# Substitutions in a nanobody against an actinomycete kinase

A phenylalanine projects from a helix of the target, 4-diphosphocytidyl-2-C-methyl-D-erythritol kinase from Actinomycetes. It shares a largely helical site with an isoleucine, a tryptophan, several acidic residues and a loop arginine. A series of nanobody (VHH) variants was ranked against this site, each made from the running best and compared with it. All structures and binding outcomes described here were computed, and none was measured.

Target sequence: MSEAKNSTPSDRDVLDGTGRHPDEWFAFLDIAGASKWQHPQIVGWFATNADHLSNDWAESLAVRYEAARGMTVSE

Starting nanobody: QVQLQESGGGLVQPGGSLRLSCAASGGTSSRDILSWVRQAPGEGREWVSSIVVSDGTYFYADSVKGRFTIARDNVKNTLYLLMDSLKSDDTAVYYCAKRTYSDDARDTSHWGQGTQVTVSS

Co-folded model of the target and the binder:
């Protein structure tokens, strides 16, 4: 029996794994204008500006940012 | 409180260089993010670069990376933008902005009056 593990990192997991609280990452994205971007541009921002983060972290933070800002998910 | 004063703009030929300055009177705090944002005539604001006060981490828009350098003098609370290899597309009013990080406060940004940069071919 598997307990459904939440693969979404906690705030603490983000802090420990990336060195910053997710709200701080989101503030950077807000300043950059990311609330008007598509998902690939948000992931690309991390590749450009936080290249020490794995792609998995960049994807996870991008999805969380989009949800936190009520962004329309595009297909 | 905080008042931001930009300077250093001007007219320059393509390929030229400029250094912009922004004096942040009233100080800064460890939760501040300092930014350069530009606006060309008839366009919306475009983020250029940011620096995190607490640890000096910096970020750039793709369009300026490799050509522009953001720097901060912690003692003077002065933000700089060193602009090299300027192109006509860089023509804009450049604003200095300070945003204090907060969980719930989305608009704690302070803006300067801007300095004009014109790159004329």
């Amino acid at each position: 029996m598997s307990e459904a593990k939440n693969s979404t990192p906690s705030d603490r997991d983000v802090l420990d794994g990336t060195g910053r609280h997710p709200d701080e990452w989101f503030a950077f994205l807000d300043i950059a204008g990311a609330s008007k971007w598509q998902h690939p541009q948000i992931v690309g921002w991390f590749a450009t500006n936080a290249d020490h983060l794995s792609n998995d972290w960049a994807e996870s933070l991008a999805v969380r940012y989009e949800a936190a800002r009520g962004m329309t998910v595009s297909e | 409180q905080v008042q931001l004063q930009e300077s250093g703009g001007g007219l320059v030929q393509p390929g030229g260089s400029l250094r912009l300055s922004c004096a942040a009177s009233g100080g800064t705090s460890s939760r501040d993010i300092l930014s350069w944002v530009r606006q060309a005539p008839g366009e919306g604001r475009e983020w250029v670069s940011s620096i995190v006060v607490s640890d000096g981490t910096y970020f750039y828009a793709d369009s300026v990376k490799g050509r522009f350098t953001i720097a901060r003098d912690n003692v003077k609370n002065t933000l700089y933008l060193l602009m090299d290899s300027l192109k006509s597309d860089d023509t804009a009013v450049y604003y200095c902005a300070k945003r204090t990080y907060s969980d719930d406060a989305r608009d704690t940004s302070h803006w300067g009056q801007g300095t004009q940069v014109t790159v004329s071919s």

Residues are numbered sequentially along each chain, not by an antibody scheme.

## Design 1: F59S

Phe59, in the binder's CDR2, lay against the target's Phe28, Trp45 and Asn49. F59S exchanged its ring for a small hydroxyl side chain. The predicted interface was less stable after this substitution, and the starting design remained the running best. The variant could not be placed on the target with confidence, so its contacts were unknown. Serine probably offered too little nonpolar surface to cover the target's aromatic rings.

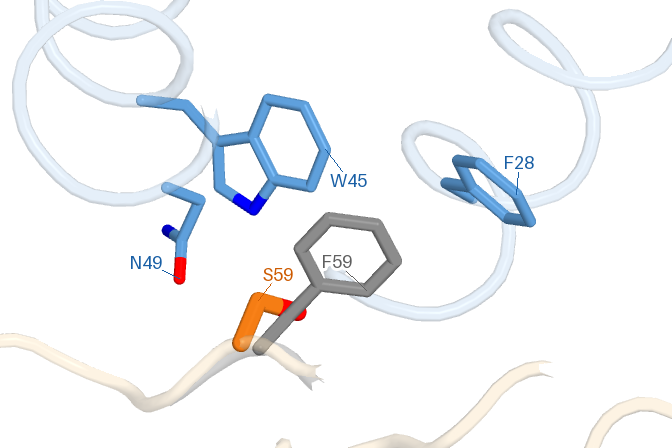
F59S laid onto the earlier design's pose, with the old side chain in gray, the new one in orange, and target Phe28, Trp45 and Asn49 in blue. Dashes in these pictures mark polar contacts in a single prediction; the text follows the consensus of the predictions, so the two can differ.

## Design 2: F59N

F59N put a polar amide in place of the same ring, beside target Phe28, Trp45 and Asn49. With this substitution, the binder's engagement was expected to be impaired, and Phe59 stayed. Again no reliable pose emerged. Asparagine is larger than serine, but it was presumably also a poor partner for an aromatic surface.

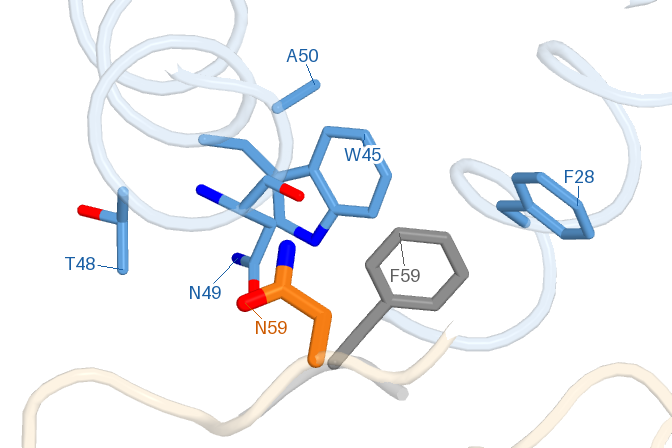
F59N laid onto the earlier design's pose, near target Phe28, Trp45, Thr48 and Asn49.

## Design 3: R99F

Arg99, in the binder's CDR3, formed a salt bridge with target Asp30 and leaned on target Ile31. Bearing R99F, the binder was predicted to bind far more strongly, and this design became the running best.

Phe99 kept the contact with Ile31. The salt bridge was gone, as was the contact between binder Tyr101 and target Asp23. A rigid, nonpolar ring probably suited the isoleucine better than a flexible, charged chain did. Exposed salt bridges often contribute little, because both partners must give up favorable contacts with water.

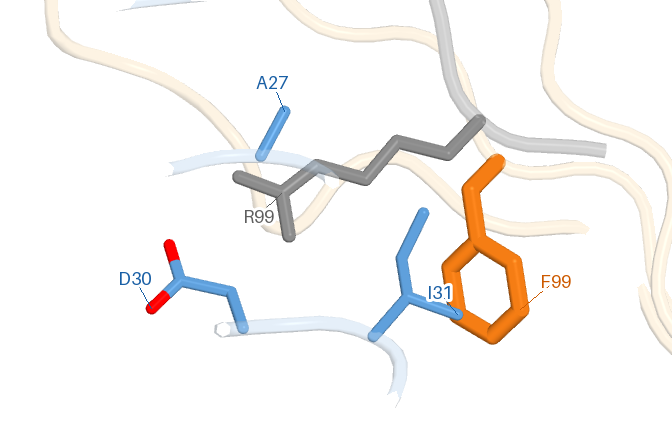
R99F beside target Ala27, Asp30 and Ile31.

## Design 4: Y58T

Y58T shortened the binder's Tyr58, a CDR2 residue with no consistent contact to the target. The modelled interface was more stable afterward, and Thr58 joined Phe99 in the running best. The threonine only grazed target Asn49, which did not explain the gain. An indirect effect was possible, since threonine favors extended backbone and both of its neighbors in the chain touched the target.

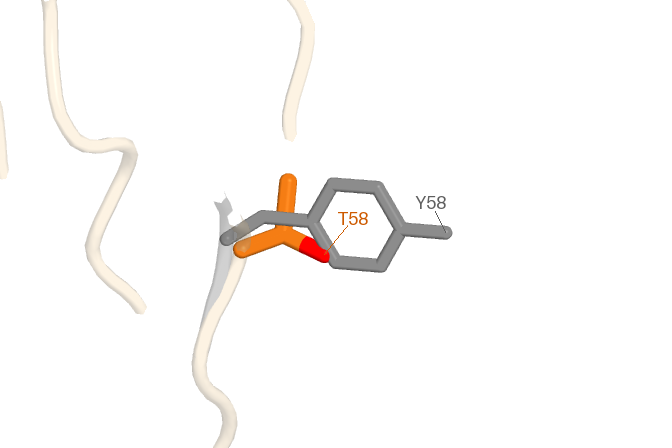
Y58T, with no target residue close enough to be drawn.

## Design 5: T57R

Thr57, in the binder's CDR2, made a hydrogen bond to target Arg20. Once the binder took on T57R, its predicted engagement was greatly impaired, and the running best was unchanged. Arg57 found a hydrogen bond to the backbone of target Asn49, but it also brought a positive charge close to Arg20. Repulsion between the arginines probably outweighed the new bond.

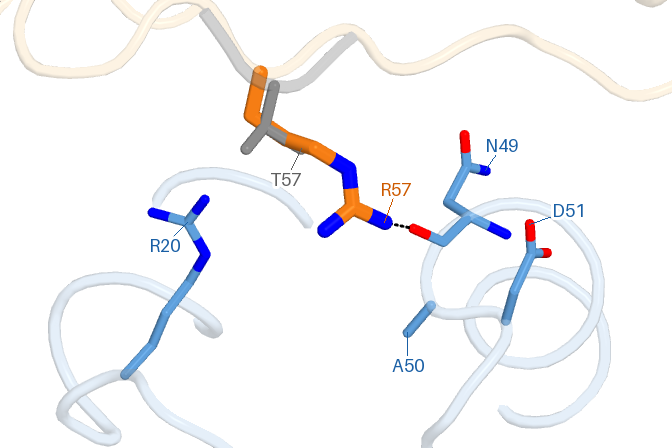
T57R with target Arg20, Asn49, Ala50 and Asp51.

## Design 6: Y101L, R106S and S109A

Y101L, R106S and S109A all fell in the binder's CDR3. In the running best, Tyr101 rested on target Glu24 and Ala27, while Arg106 and Ser109 had no lasting partner on the target. Bearing these substitutions, the binder was computed to bind with about the same strength, and they were not carried forward.

Leu101 only brushed Glu24 and Ala27, and Ser106 and Ala109 made no regular contact. The original side chains seemed dispensable, although opposing effects could have cancelled.

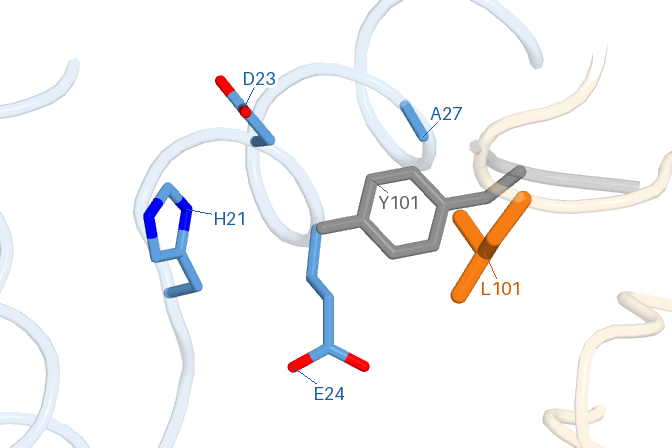
Y101L near target His21, Asp23, Glu24 and Ala27.

## Design 7: V52K

Val52, in the binder's CDR2, sat against target Phe28. After V52K, the predicted interface was far less stable, so valine was retained. Lys52 still reached Phe28 and formed a salt bridge with target Glu24, but its charge lay near target Arg20 and the binder shifted on the target. A long, positive side chain apparently could not be accommodated in the original pose, even with an acidic partner available.

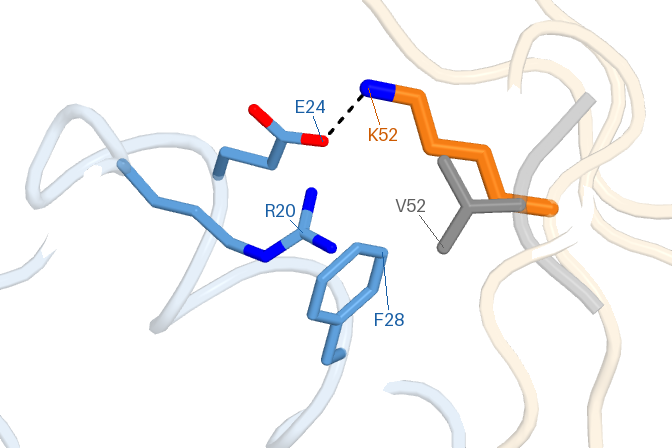
V52K among target Arg20, Glu24 and Phe28.

## Design 8: F99W

F99W enlarged the binder's CDR3 ring that lay on target Ile31. With tryptophan there, engagement was expected to suffer, and the running best kept Phe99. Trp99 also lay on Ile31, so the contacts alone did not account for the loss. The larger indole gained no further partner and may have fitted the space less well.

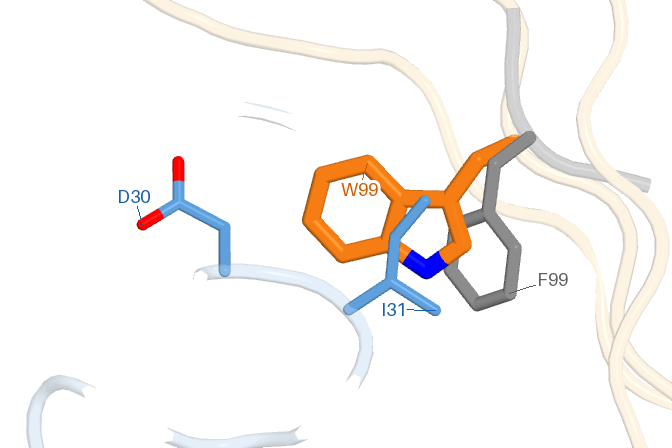
F99W beside target Asp30 and Ile31.

## Design 9: S35L

Ser35, in the binder's CDR1, made only glancing contact with target Ile31. Carrying S35L, the binder was predicted to bind less strongly, and serine stayed. Leu35 did make fuller contact with Ile31, but binder Ile33, Trp47 and Phe99 already surrounded that residue. The added bulk may have crowded them.

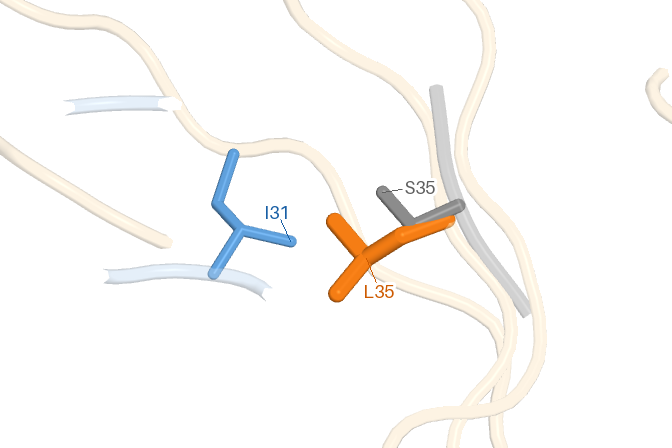
S35L next to target Ile31.

## Design 10: S50N, F99L and Y101N

This design combined S50N in CDR2 with F99L and Y101N in CDR3. Binder Ser50 had skimmed target Ile31, Phe99 had pressed against it, and Tyr101 had covered target Glu24 and Ala27. The resulting interface was modelled as far less stable, and the running best stood.

Asn50 still skimmed Ile31, Leu99 still lay against it, and binder Ala105 now met it too. Asn101 lost Glu24 and scarcely reached Ala27. Reduced nonpolar coverage of the helix was a plausible cause, but the loss could not be assigned to any single substitution.

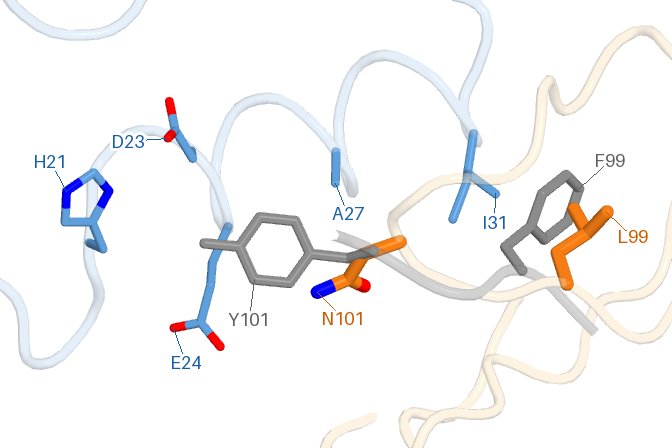
Y101N and F99L with target His21, Asp23, Glu24, Ala27 and Ile31.

## Design 11: V52G

V52G removed the binder's valine side chain from its place against target Phe28. With glycine there, the computed engagement was impaired, and Val52 was kept. Gly52 hardly reached Phe28. Elsewhere, binder Ile33 gained contact with target Ala27, and binder Asp55 came near the similarly charged target Glu24. The lost packing, perhaps with a looser CDR2, was the likely cost. Together with V52K, this suggested a preference for a compact, nonpolar residue.

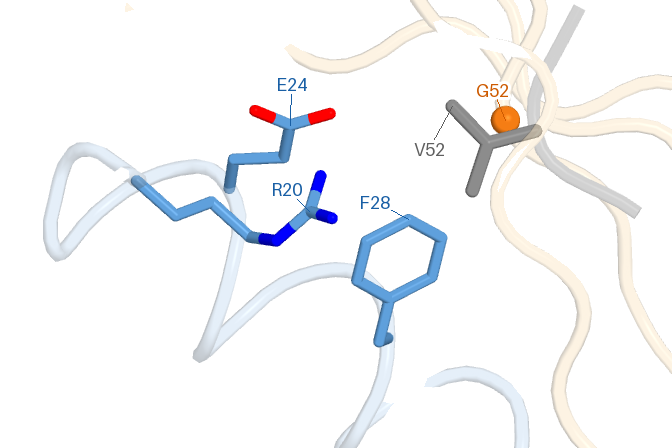
V52G with target Arg20, Glu24 and Phe28.

## Design 12: Y101L, D104Y and D107L

Y101L, D104Y and D107L were made together in the binder's CDR3. Tyr101 had rested on target Glu24 and Ala27, Asp104 had no regular contact, and Asp107 had held its negative charge near target Asp30. Bearing these substitutions, the binder was predicted to bind more strongly, and all three entered the running best.

Leu101 covered Glu24 and Ala27, while Tyr104 found no steady partner. Leu107 settled against target Ala27 and Ile31, and binder Ala105 gained contact with target Asp23. Exchanging charge repulsion for nonpolar contact at position 107 was a reasonable explanation, though no variant isolated that substitution.

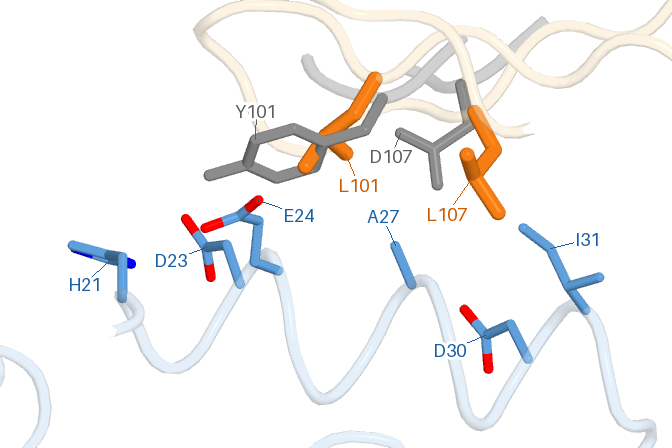
Y101L and D107L with target Asp23, Glu24, Ala27, Asp30 and Ile31.

## Design 13: F59L

F59L put a branched aliphatic side chain where the binder's ring met target Phe28, Trp45 and Asn49. The predicted interface was about as stable as before, and the running best kept Phe59. Leu59 maintained contact with the same target residues. Set beside serine and asparagine, leucine suggested that nonpolar bulk and reach mattered more here than aromaticity.

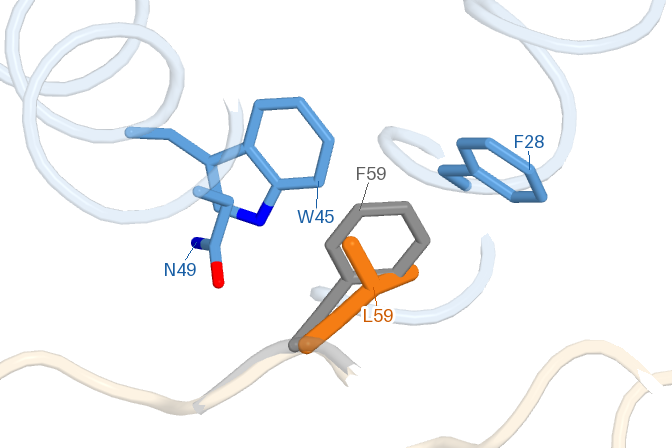
F59L with target Phe28, Trp45 and Asn49.

## Design 14: Y104W

Tyr104, in the binder's CDR3, had no persistent contact with the target. With Y104W, engagement was expected to be roughly preserved, and tyrosine was retained. Trp104 found no lasting partner either, which was probably why the choice between these rings made little difference.

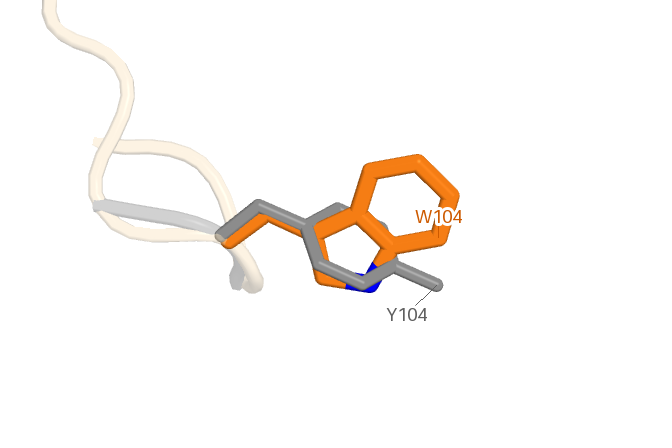
Y104W, with no target residue near enough to appear.

## Design 15: L107V

Leu107, in the binder's CDR3, lay across target Ala27 and Ile31. Bearing L107V, the binder was modelled to bind with essentially unchanged strength, and the running best kept leucine. The shorter Val107 held on to Ala27 but no longer reached Ile31. That contact thus appeared to add little, perhaps because other binder residues already covered the isoleucine.

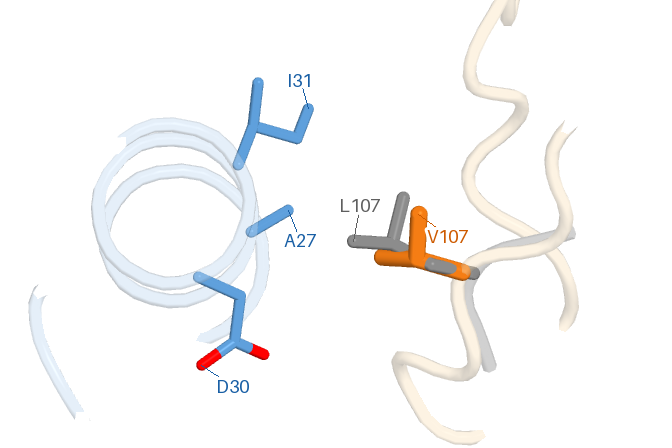
L107V near target Ala27, Asp30 and Ile31.

## Design 16: S35T, T57D and F59V

S35T in CDR1 accompanied T57D and F59V in CDR2. Binder Ser35 had grazed target Ile31, Thr57 had hydrogen-bonded to target Arg20, and Phe59 had spanned target Phe28, Trp45 and Asn49. The computed interface was far less stable afterward, and none of the substitutions was kept.

Thr35 made fuller contact with Ile31, Asp57 formed a salt bridge with Arg20, and binder Leu101 picked up target Asp23. Val59 retained Trp45 and Asn49 but lost Phe28. Uncovering Phe28 or crowding position 35 may have outweighed the gains, although the effects could not be separated.

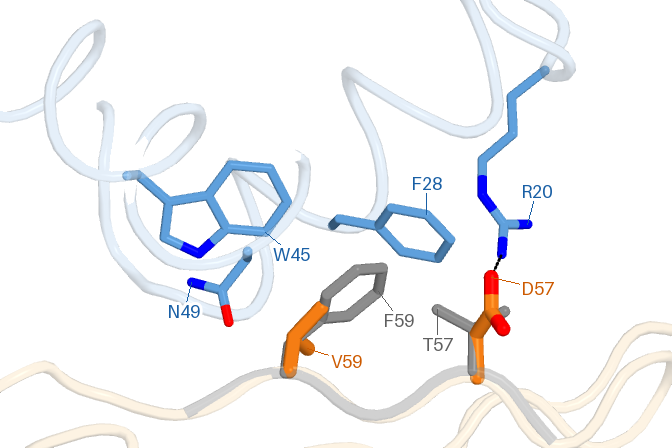
F59V and T57D with target Arg20, Phe28, Trp45 and Asn49.

## Design 17: L107I

L107I moved the branch point of the binder side chain that touched target Ala27 and Ile31. With isoleucine in place, predicted engagement was about the same, and Leu107 stayed. Ile107 lay against target Ala27 and Asp30 instead. As with valine, the position seemed tolerant of changes in shape among branched, nonpolar residues.

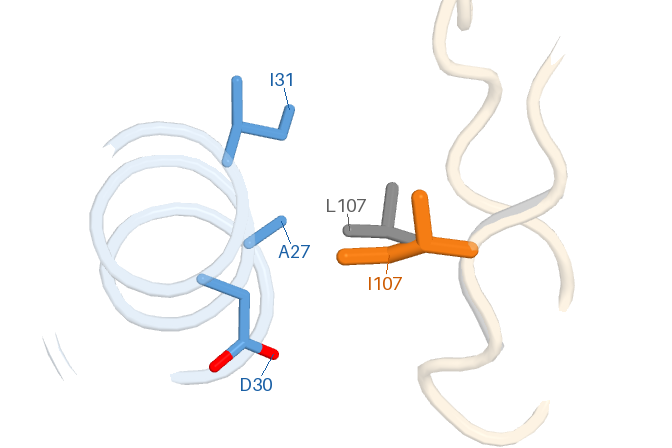
L107I beside target Ala27, Asp30 and Ile31.

## Design 18: F59T

F59T placed a short, polar, branched residue where the binder's Phe59 met target Phe28, Trp45 and Asn49. Bearing this substitution, the binder was predicted to bind far less strongly, and the running best was unchanged. Thr59 made no consistent contact, and the binder moved to a different pose. This suggested that a large nonpolar residue at position 59 helped to hold the whole nanobody in place.

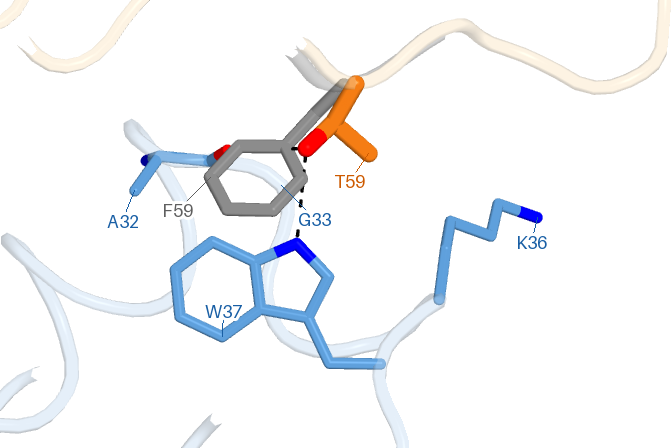
F59T with the old binder laid onto the new pose, near target Ala32, Gly33, Lys36 and Trp37.

## The final design

Design 12 was the overall best. It carried Y58T, R99F, Y101L, D104Y and D107L, and its predicted binding was far better than that of the starting nanobody, with a confidently modelled interface.

Final sequence: QVQLQESGGGLVQPGGSLRLSCAASGGTSSRDILSWVRQAPGEGREWVSSIVVSDGTTFYADSVKGRFTIARDNVKNTLYLLMDSLKSDDTAVYYCAKFTLSDYARLTSHWGQGTQVTVSS

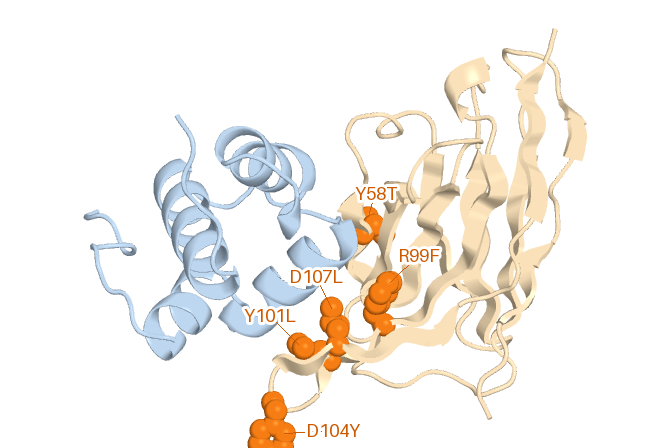
The whole final complex, with the target in pale blue, the binder in pale orange, and the side chains that differ from the start as orange spheres.

## What this target wants from a binder

The predictions favored well-fitted nonpolar cover over the target's Phe28, Ile31 and Trp45. In the binder's CDR2, that meant phenylalanine or leucine at position 59 and a compact valine at 52. In CDR3, it meant phenylalanine at 99, ahead of both arginine and tryptophan. Leucine, valine and isoleucine served about equally at 107, beside target Ala27, and Leu101 extended the cover to target Glu24. Binder Ile33 and Trp47 also lay on the nonpolar patch, but were never varied.

Polar contacts bordered this core. Binder Asp55 and Thr57 met target Arg20, while framework residues Tyr60, Asp62 and Lys65 hydrogen-bonded to target Thr48 or Asn49. Of these binder positions, only 57 was varied. Threonine was favored over tyrosine at binder position 58, for reasons the contacts did not reveal.

The predictions disfavored small or polar residues at binder position 59, glycine at 52, leucine at 35, and positive charge at 52 or 57, near target Arg20. A new salt bridge or an extra contact did not by itself signal improvement. The favored designs kept the target's nonpolar patch covered without crowding it.